# Shaping an antibody against acylphosphatase

A methionine in a loop near the C terminus of the target lies against both chains of the starting antibody. The target is acylphosphatase from Thermogymnomonas acidicola, and the binder is an Fv of heavy and light variable domains. Every structure and outcome here comes from comparing computer models of the complex, and none is measured.

Target sequence: MGMKSYRVRFFGRVQGVNFRRSTADMARRLGVRGWVMNMPDGSVEALLQGPEERVRELVDYCRTSIRLASVTRVQLEEVEAEEFMDFTVRL

Starting antibody: VH: EVQLQQSGPELVKPGASVKISCKASGYTFTDYYMHWVKQSHGKSLEWVGYTFPKVNLTGYNQKFKSKATLTLDNSSRTAYMELRSLTSEDSAVYYCVRQDNTGGGTALAYWGQGTTLTVSS VL: DIKMTQSPSSMYASLGERVTITCKASQGIDNYLSWFQQKPGKSPKTLIYRASNLADGVPSRFSGSGSGQDYSLTISSLEYEDMGIYYCLQAYLAPATFGAGTKLELK

The predicted pose of the binder on its target:
């Protein structure tokens, strides 16, 4: 199992549009663990843990399929992180 | 009604392997994590690892990574745990436990009846 | 690994008494804490999940509270059927880890 951790930042209209809940729901369906939270600058940051293919699917979902959101830029990098047991929405 | 039926007790010799089964019913097998837990006579509970059938994902407690292999057969709705190179320290009751996805997934909500493993020469 | 320190290790209590059992995590676990009851010869039974949510079919005399590192299970009025061993579990970070248990006995 190729469990890897990725820090991801989503920019655009991503707060106040059900982005975090939609991300968490899809993460649980894909077996991706970690967390998602709103950032003070209006972006959303996530830690996504899982096989690279599942993480890529989640990122693509977040970019294109959350109806009220408009993602204009995504930053993604592989990181070292503690392993989470679930996917959480942080405030 | 969610039910997890585990295979029966095992009495085995040191050095052997054993494969414990956990047959699930009453829910959509692929939608839920299945966990395995070891309980030693000292009342100690230890998490062994999990499987997630939907994407065939498996994770292990590092302590058990060289001892246990967790597998699935989705067609029979059965989870398996194989324990290898058995010693007396592996004697315990082993549980399969289905995770409840409601509320963020921390509830190990539905426990199998347990499988007693005795390793004795 | 997150260490769960459960207190007390054992206790005696009278019928009708309020009983409190505690778990302290070695770091914050964001309420990813469950409580279980186990009677002799039986599988554990889930009482509380996500720190304070009562599992289906569990009597309302059971409640959970806490946040961060400090969590409690309370039985508001002890009944004979509440004897057994109680465990907490954190499922925030891998590996998930259990407390050592609290044996609850009637006086």

Numbering runs sequentially along each chain. The methionine, target M85, meets heavy W47 and light A94 and A96. Light CDR-L3 follows target residues E82 to M85, heavy Y33 and Y50 rest on target R33, and heavy CDR-H2 covers target R29, G31, P51 and R54. Each mutant is built on and compared with the reference, the best design so far.

## The heavy loops and their light-chain neighbours

Q: What does heavy K54->R / heavy T106->F do to the starting design?

A: Computed binding goes up, and this mutant becomes the reference. In CDR-H2, heavy K54 only grazes target R29, whereas arginine packs against it despite their shared charge. In CDR-H3, heavy T106 skims target D86, while phenylalanine lies on both M85 and D86. Heavy V55 also reaches target L30, though light Y92 loses its hydrogen bond to target R90. The larger side chains probably bury more surface, but their contributions cannot be separated.

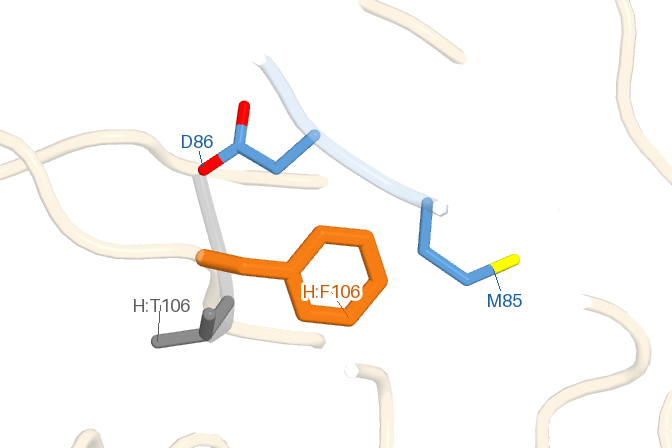
Heavy T106->F beside target M85 and D86, with the old side chain gray, the new one orange and target residues blue. These views use one predicted model apiece and draw its polar contacts as dashes; some don't hold up in repeat predictions, and the text doesn't count them.

Q: How does heavy Y50->W / heavy F52->E / light A94->N fare?

A: Predicted affinity falls, so the reference stays. Heavy W50 rests on target R33 as tyrosine does, and light N94 adds a hydrogen bond to target E83. However, heavy E52 gives up the ring's packing on target R29 and G31, and heavy F106 leaves target M85. Lost packing may outweigh the new bond.

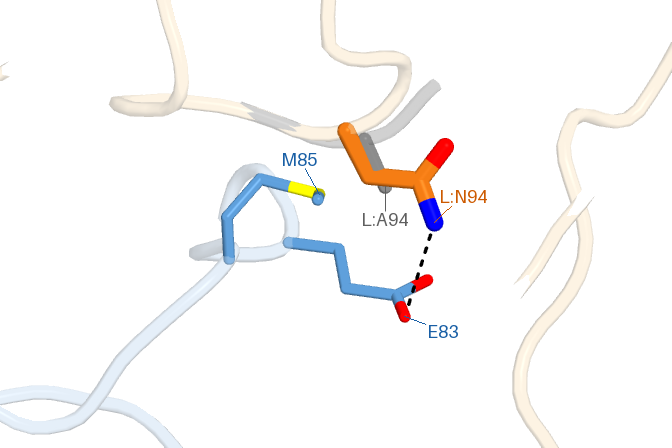
Light A94->N with target E83 and M85.

Q: What about heavy Y50->W / heavy G104->A?

A: The pair is predicted to be harmless but no help, and is not kept. Tryptophan covers target M3 as well as R33, while alanine loses the glycine's backbone hydrogen bond to target R28. Light Y32 and Y92 gain hydrogen bonds to target D86 and R90, respectively. This apparent tolerance of tryptophan points to the other mutations in the previous mutant's decline.

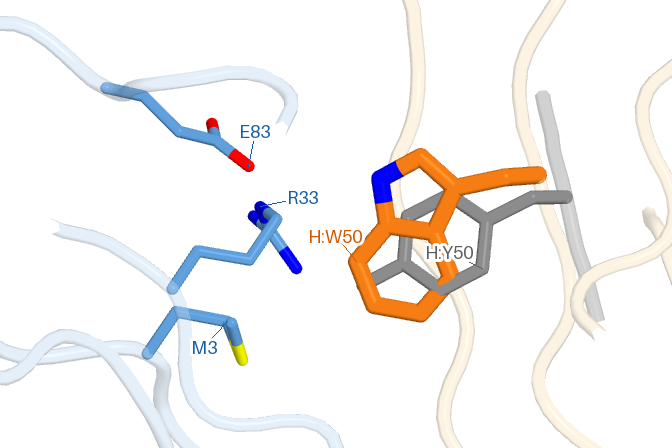
Heavy Y50->W with target M3, R33 and E83.

Q: What follows from heavy Y33->E / light Y32->N?

A: Predicted affinity rises, and both mutations enter the reference. Heavy Y33 in CDR-H1, by now only brushing target G31 and R33, gives way to a glutamate that forms a salt bridge with R33. Light N32 surrenders the tyrosine's packing on target D86 and T88. Elsewhere, heavy N101 settles on target R28 and light Y92 regains its bond to target R90. The charge pair is a plausible cause, though it is not tested alone.

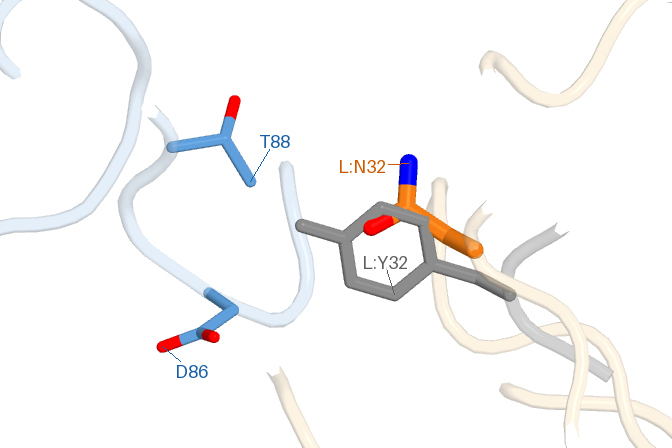
Light Y32->N with target D86 and T88.

## CDR-H2 and CDR-L3

Q: What is the effect of heavy V55->I / light L93->F?

A: Computed binding goes down sharply, and the mutant is dropped. Heavy I55 keeps target R54 but loses L30, and nearby heavy L57 comes off target G31 and P51. Light F93 packs on target E82 and F84, just as leucine does. The added bulk brings no new partners and may push CDR-H2 out of place.

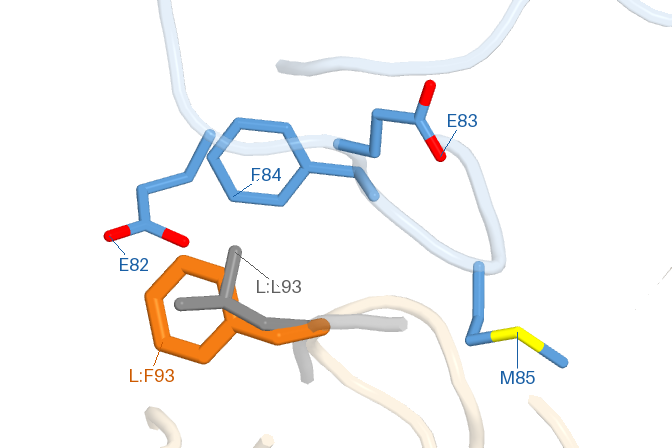
Light L93->F with target E82, E83, F84 and M85.

Q: And heavy R54->D / light L93->Y?

A: These mutations are predicted to be very harmful, leaving the reference as it is. Aspartate looks like a natural partner for target R29, yet it hardly reaches the residue that heavy R54 packs against. Light Y93 retains target E82 and F84. Side-chain length may matter more than charge at heavy 54, although the ring at light 93 could share the blame.

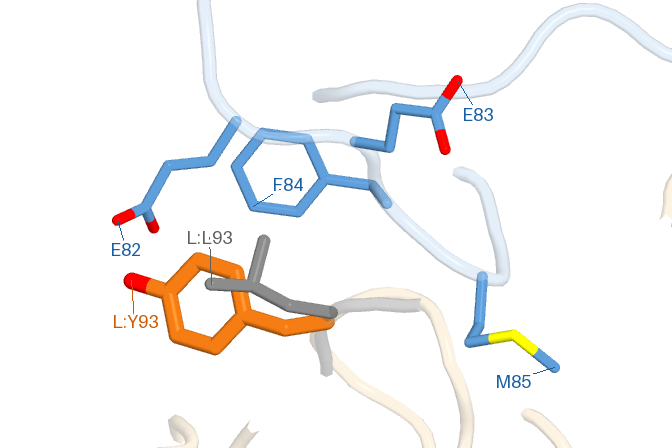
Light L93->Y with target E82, E83, F84 and M85.

## Around target R28, R29 and R33

Q: Where does heavy Y50->F / heavy G104->H lead?

A: Computed binding holds about level, and nothing is carried forward. Heavy F50 still lies on target R33, suggesting that the ring matters more than the hydroxyl here. Heavy H104 finds no lasting partner, where glycine brushes target R28, and heavy N101 stops packing on that arginine.

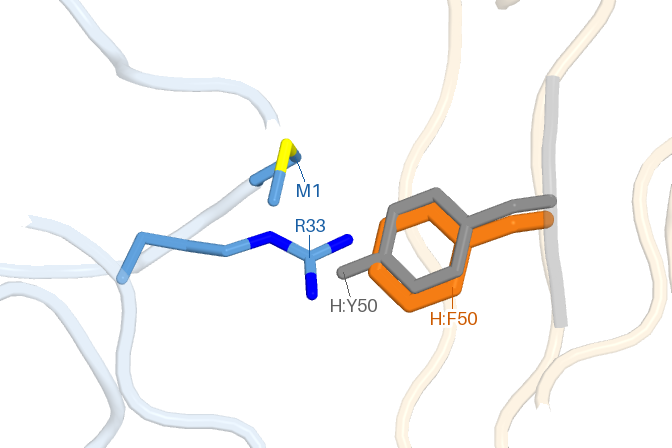
Heavy Y50->F with target M1 and R33.

Q: What comes of heavy G103->R / heavy G104->D / light A51->T?

A: Predicted affinity is essentially unchanged, as is the reference. Heavy R103 gains only a glancing touch on target R28, while heavy D104 loses one and heavy N101 again slips off. Light 51, in CDR-L2, has no stable target contact as either residue. Side chains that engage so little presumably have little to add.

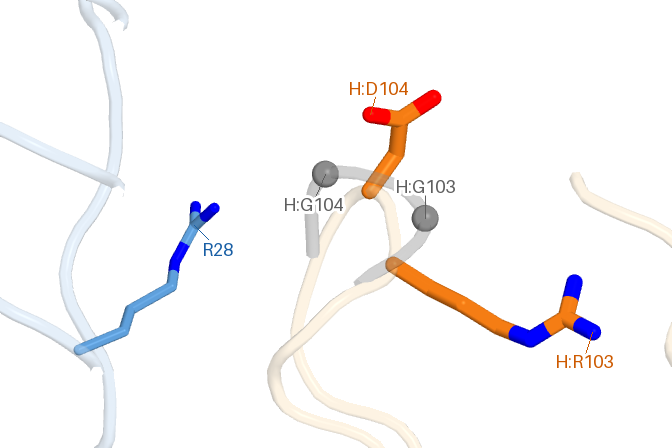
Heavy G103->R / heavy G104->D with target R28.

Q: How does heavy R54->Q / heavy Q99->D / light Q27->H compare?

A: Computed binding goes down, so the mutant is set aside. Heavy Q54 merely skims target R29, and heavy F52 stops packing there too. Heavy D99 and light H27 lose the glutamines' faint contacts with target D86 and E82, respectively. Weaker coverage of R29 is a likely cost, and aspartate may also be unwelcome near the acidic D86.

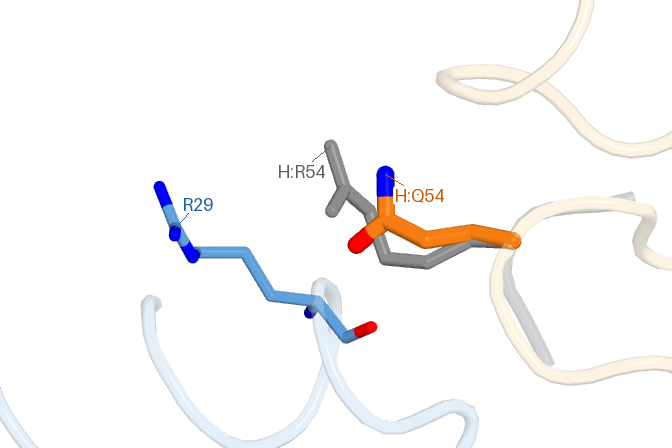
Heavy R54->Q with target R29.

## CDR-H2 and the edge near target R90

Q: What happens with heavy V55->A / light D30->E?

A: The combination is predicted to be neutral and is not adopted. Heavy A55 trades valine's packing on target L30 and R54 for a backbone hydrogen bond to the latter. In CDR-L1, light E30 preserves the aspartate's salt bridge with target R90. Either acid seems to serve, and heavy 55 may accept shrinking more readily than growing.

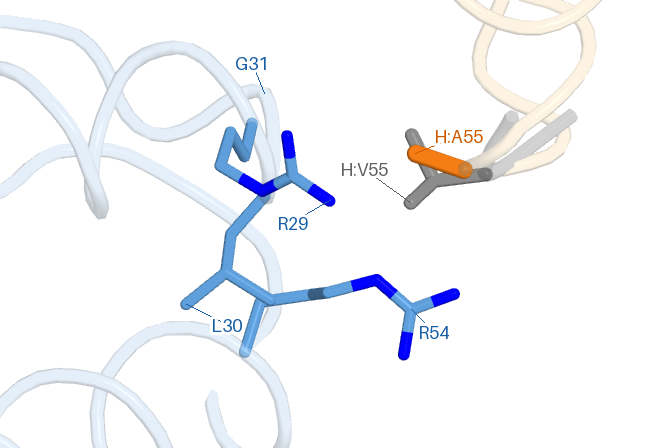
Heavy V55->A with target R29, L30, G31 and R54.

Q: What does heavy F52->L / heavy G105->T give?

A: Predicted affinity falls, and the reference stands. Phenylalanine packs on target R29 and G31, but leucine only brushes the stretch from R28 to G31. Heavy T105 keeps a faint touch on target D86 and loses that on R28. Heavy N101 leaves target R28, and light Y92 no longer bonds to target R90. Together with the earlier glutamate, this suggests that a flat ring suits heavy 52.

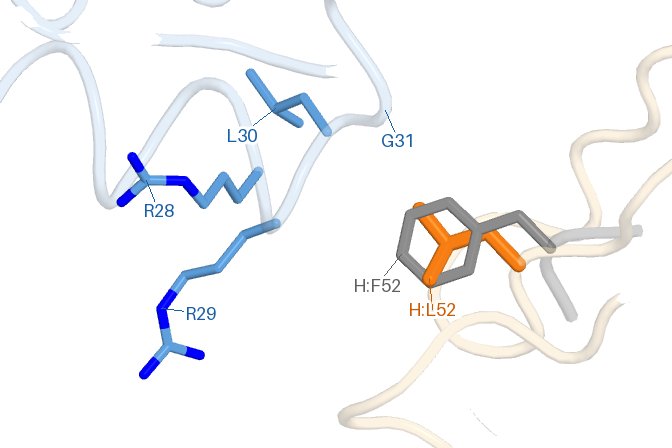
Heavy F52->L with target R28, R29, L30 and G31.

Q: How does the model judge heavy L57->E / light D30->Y?

A: Computed binding drops steeply, and neither mutation is kept. Heavy E57 gains a salt bridge with target R54 but abandons leucine's packing on target G31 and P51, while heavy V55 loses target L30. Light Y30 replaces the salt bridge to target R90 with a weak touch. The new charge pair apparently cannot repay these losses.

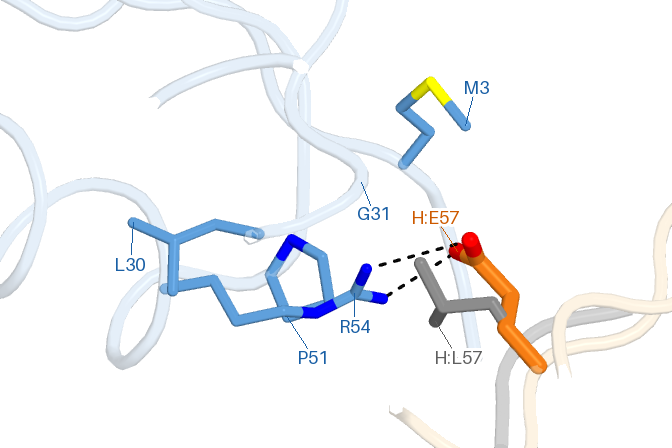
Heavy L57->E with target M3, L30, G31, P51 and R54.

## CDR-H3, target R33 and the C-terminal stretch

Q: What results from heavy Q99->K / heavy G104->D / heavy F106->Q?

A: The set is predicted to be helpful and becomes the reference. Heavy K99 turns a faint contact with target D86 into a salt bridge and hydrogen-bonds to the M85 backbone, despite lying near the positive target R33. Heavy D104 packs on target V89 and pairs with it backbone to backbone. Heavy Q106 exchanges packing on target M85 for R28, stays on D86 and bonds to the F87 backbone.

The backbone of heavy 103 to 105 now hydrogen-bonds to target R28, and light R50 bonds to the target V89 backbone, though heavy L57 loses target P51. Since heavy D104 made no lasting contact earlier, its role probably depends on the surrounding loop.

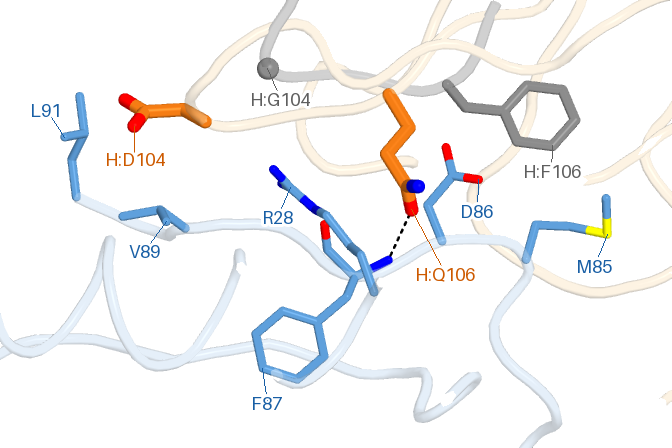
Heavy F106->Q / heavy G104->D with target R28, M85, D86, F87, V89 and L91.

Q: What is predicted for heavy Y50->R / light Y92->F?

A: Computed binding goes down, and the reference is retained. Heavy Y50 packs on and hydrogen-bonds to target R33. Arginine instead puts a like charge beside it while bridging to target E83 and contacting M85. Heavy K99 loses its M85 bond, and heavy D104 its R28 bond. Light F92 keeps target F84 and M85 but lacks the hydroxyl for R90. Charge crowding and the missing hydroxyl could both contribute.

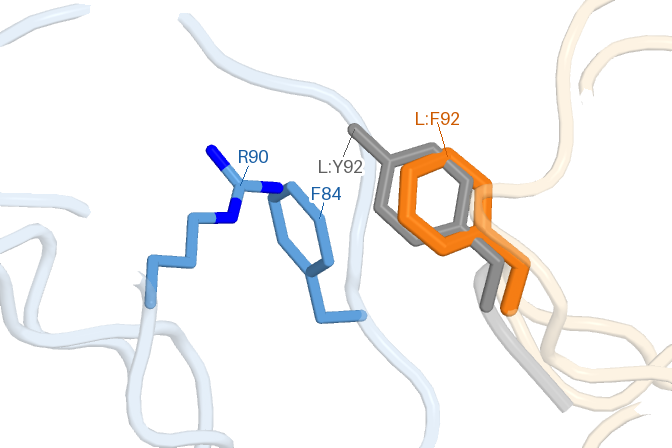
Light Y92->F with target F84 and R90.

Q: What about heavy E33->K / light R50->Q?

A: This pairing is predicted to be harmful and is discarded. Reversing the charge at heavy 33 removes the salt bridge with target R33, leaving lysine to graze target M85 and D86. Light Q50 loses arginine's hold on target T88 and V89. Heavy L57 recovers target P51, but heavy Y50 stops packing on target R33 and heavy K99 loses its M85 bond. Both mutations remove contacts, so either may be responsible.

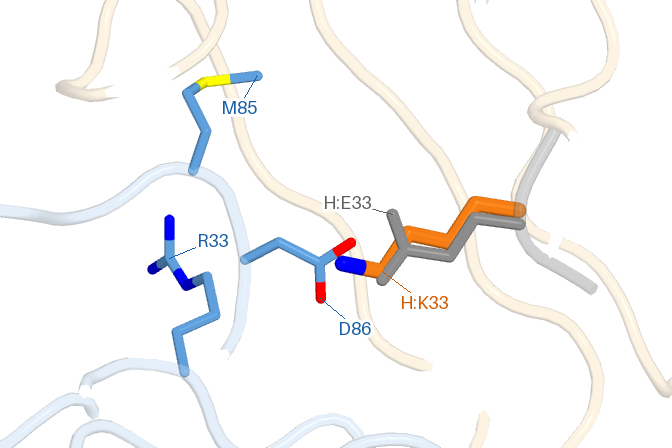
Heavy E33->K with target R33, M85 and D86.

Q: How does heavy E33->Y / light A94->I turn out?

A: Predicted affinity falls, so the reference remains. The restored tyrosine only skims target G31 and R33, with no salt bridge. Light I94 keeps alanine's contacts and adds target F84, while heavy K99 and D104 lose their bonds to target M85 and R28, respectively. All the mutants altering heavy 33 are consistent with a preference for glutamate.

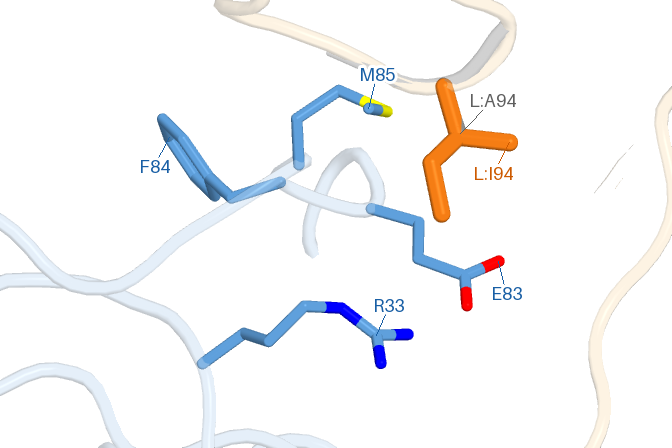
Light A94->I with target R33, E83, F84 and M85.

Q: What does heavy N101->Q / light L93->F do?

A: Computed binding goes down, and the mutant is not kept. The longer heavy Q101 packs on and hydrogen-bonds to target R28, which asparagine only brushes, and light F93 retains target E82 and F84. Despite gains elsewhere, heavy K99 loses its salt bridge to target D86, heavy G105 its R28 bond and heavy Y50 its R33 packing. Every mutant with a ring at light 93 fares worse, though always with another mutation present, and that position's contacts do not explain why.

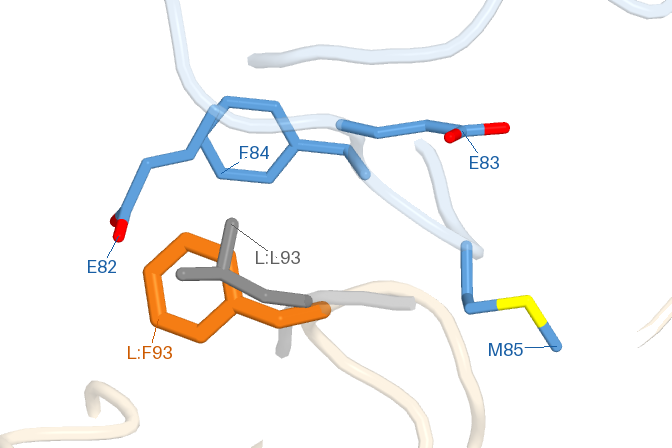
Light L93->F with target E82, E83, F84 and M85.

## The complete interface

The best design is the reference established by heavy Q99->K / heavy G104->D / heavy F106->Q, which also carries heavy E33, heavy R54 and light N32. Its computed binding is far above that of the start, and its interface is predicted with confidence.

Final antibody: VH: EVQLQQSGPELVKPGASVKISCKASGYTFTDYEMHWVKQSHGKSLEWVGYTFPRVNLTGYNQKFKSKATLTLDNSSRTAYMELRSLTSEDSAVYYCVRKDNTGDGQALAYWGQGTTLTVSS VL: DIKMTQSPSSMYASLGERVTITCKASQGIDNNLSWFQQKPGKSPKTLIYRASNLADGVPSRFSGSGSGQDYSLTISSLEYEDMGIYYCLQAYLAPATFGAGTKLELK

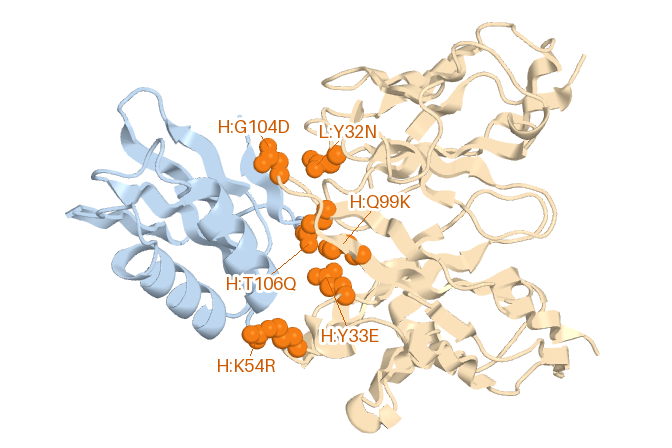
The whole final complex, with the target pale blue, the binder pale orange and side chains that differ from the start as orange spheres.

The predictions favor an acid at heavy 33 and an aromatic at heavy 50 facing target R33. Over target R28 to G31, they favor phenylalanine at heavy 52, a long arginine at 54, a small residue at 55 and leucine at 57. In CDR-H3, they favor K99, D104 and Q106 together, linking target R28 with the stretch from M85 to V89.

On the light chain, the favored pattern is an acid at 30 and tyrosine at 92 for target R90, arginine at 50 for target T88 and V89, and leucine at 93 for target E82 and F84. Light A94 and A96 join heavy W47 around target M85.

Since the mutations come in groups, these preferences are inferences. The predictions argue against rings at light 93, extra bulk at heavy 55, positive residues at heavy 33 or 50, and trading CDR-H2 packing for a charge that only looks complementary.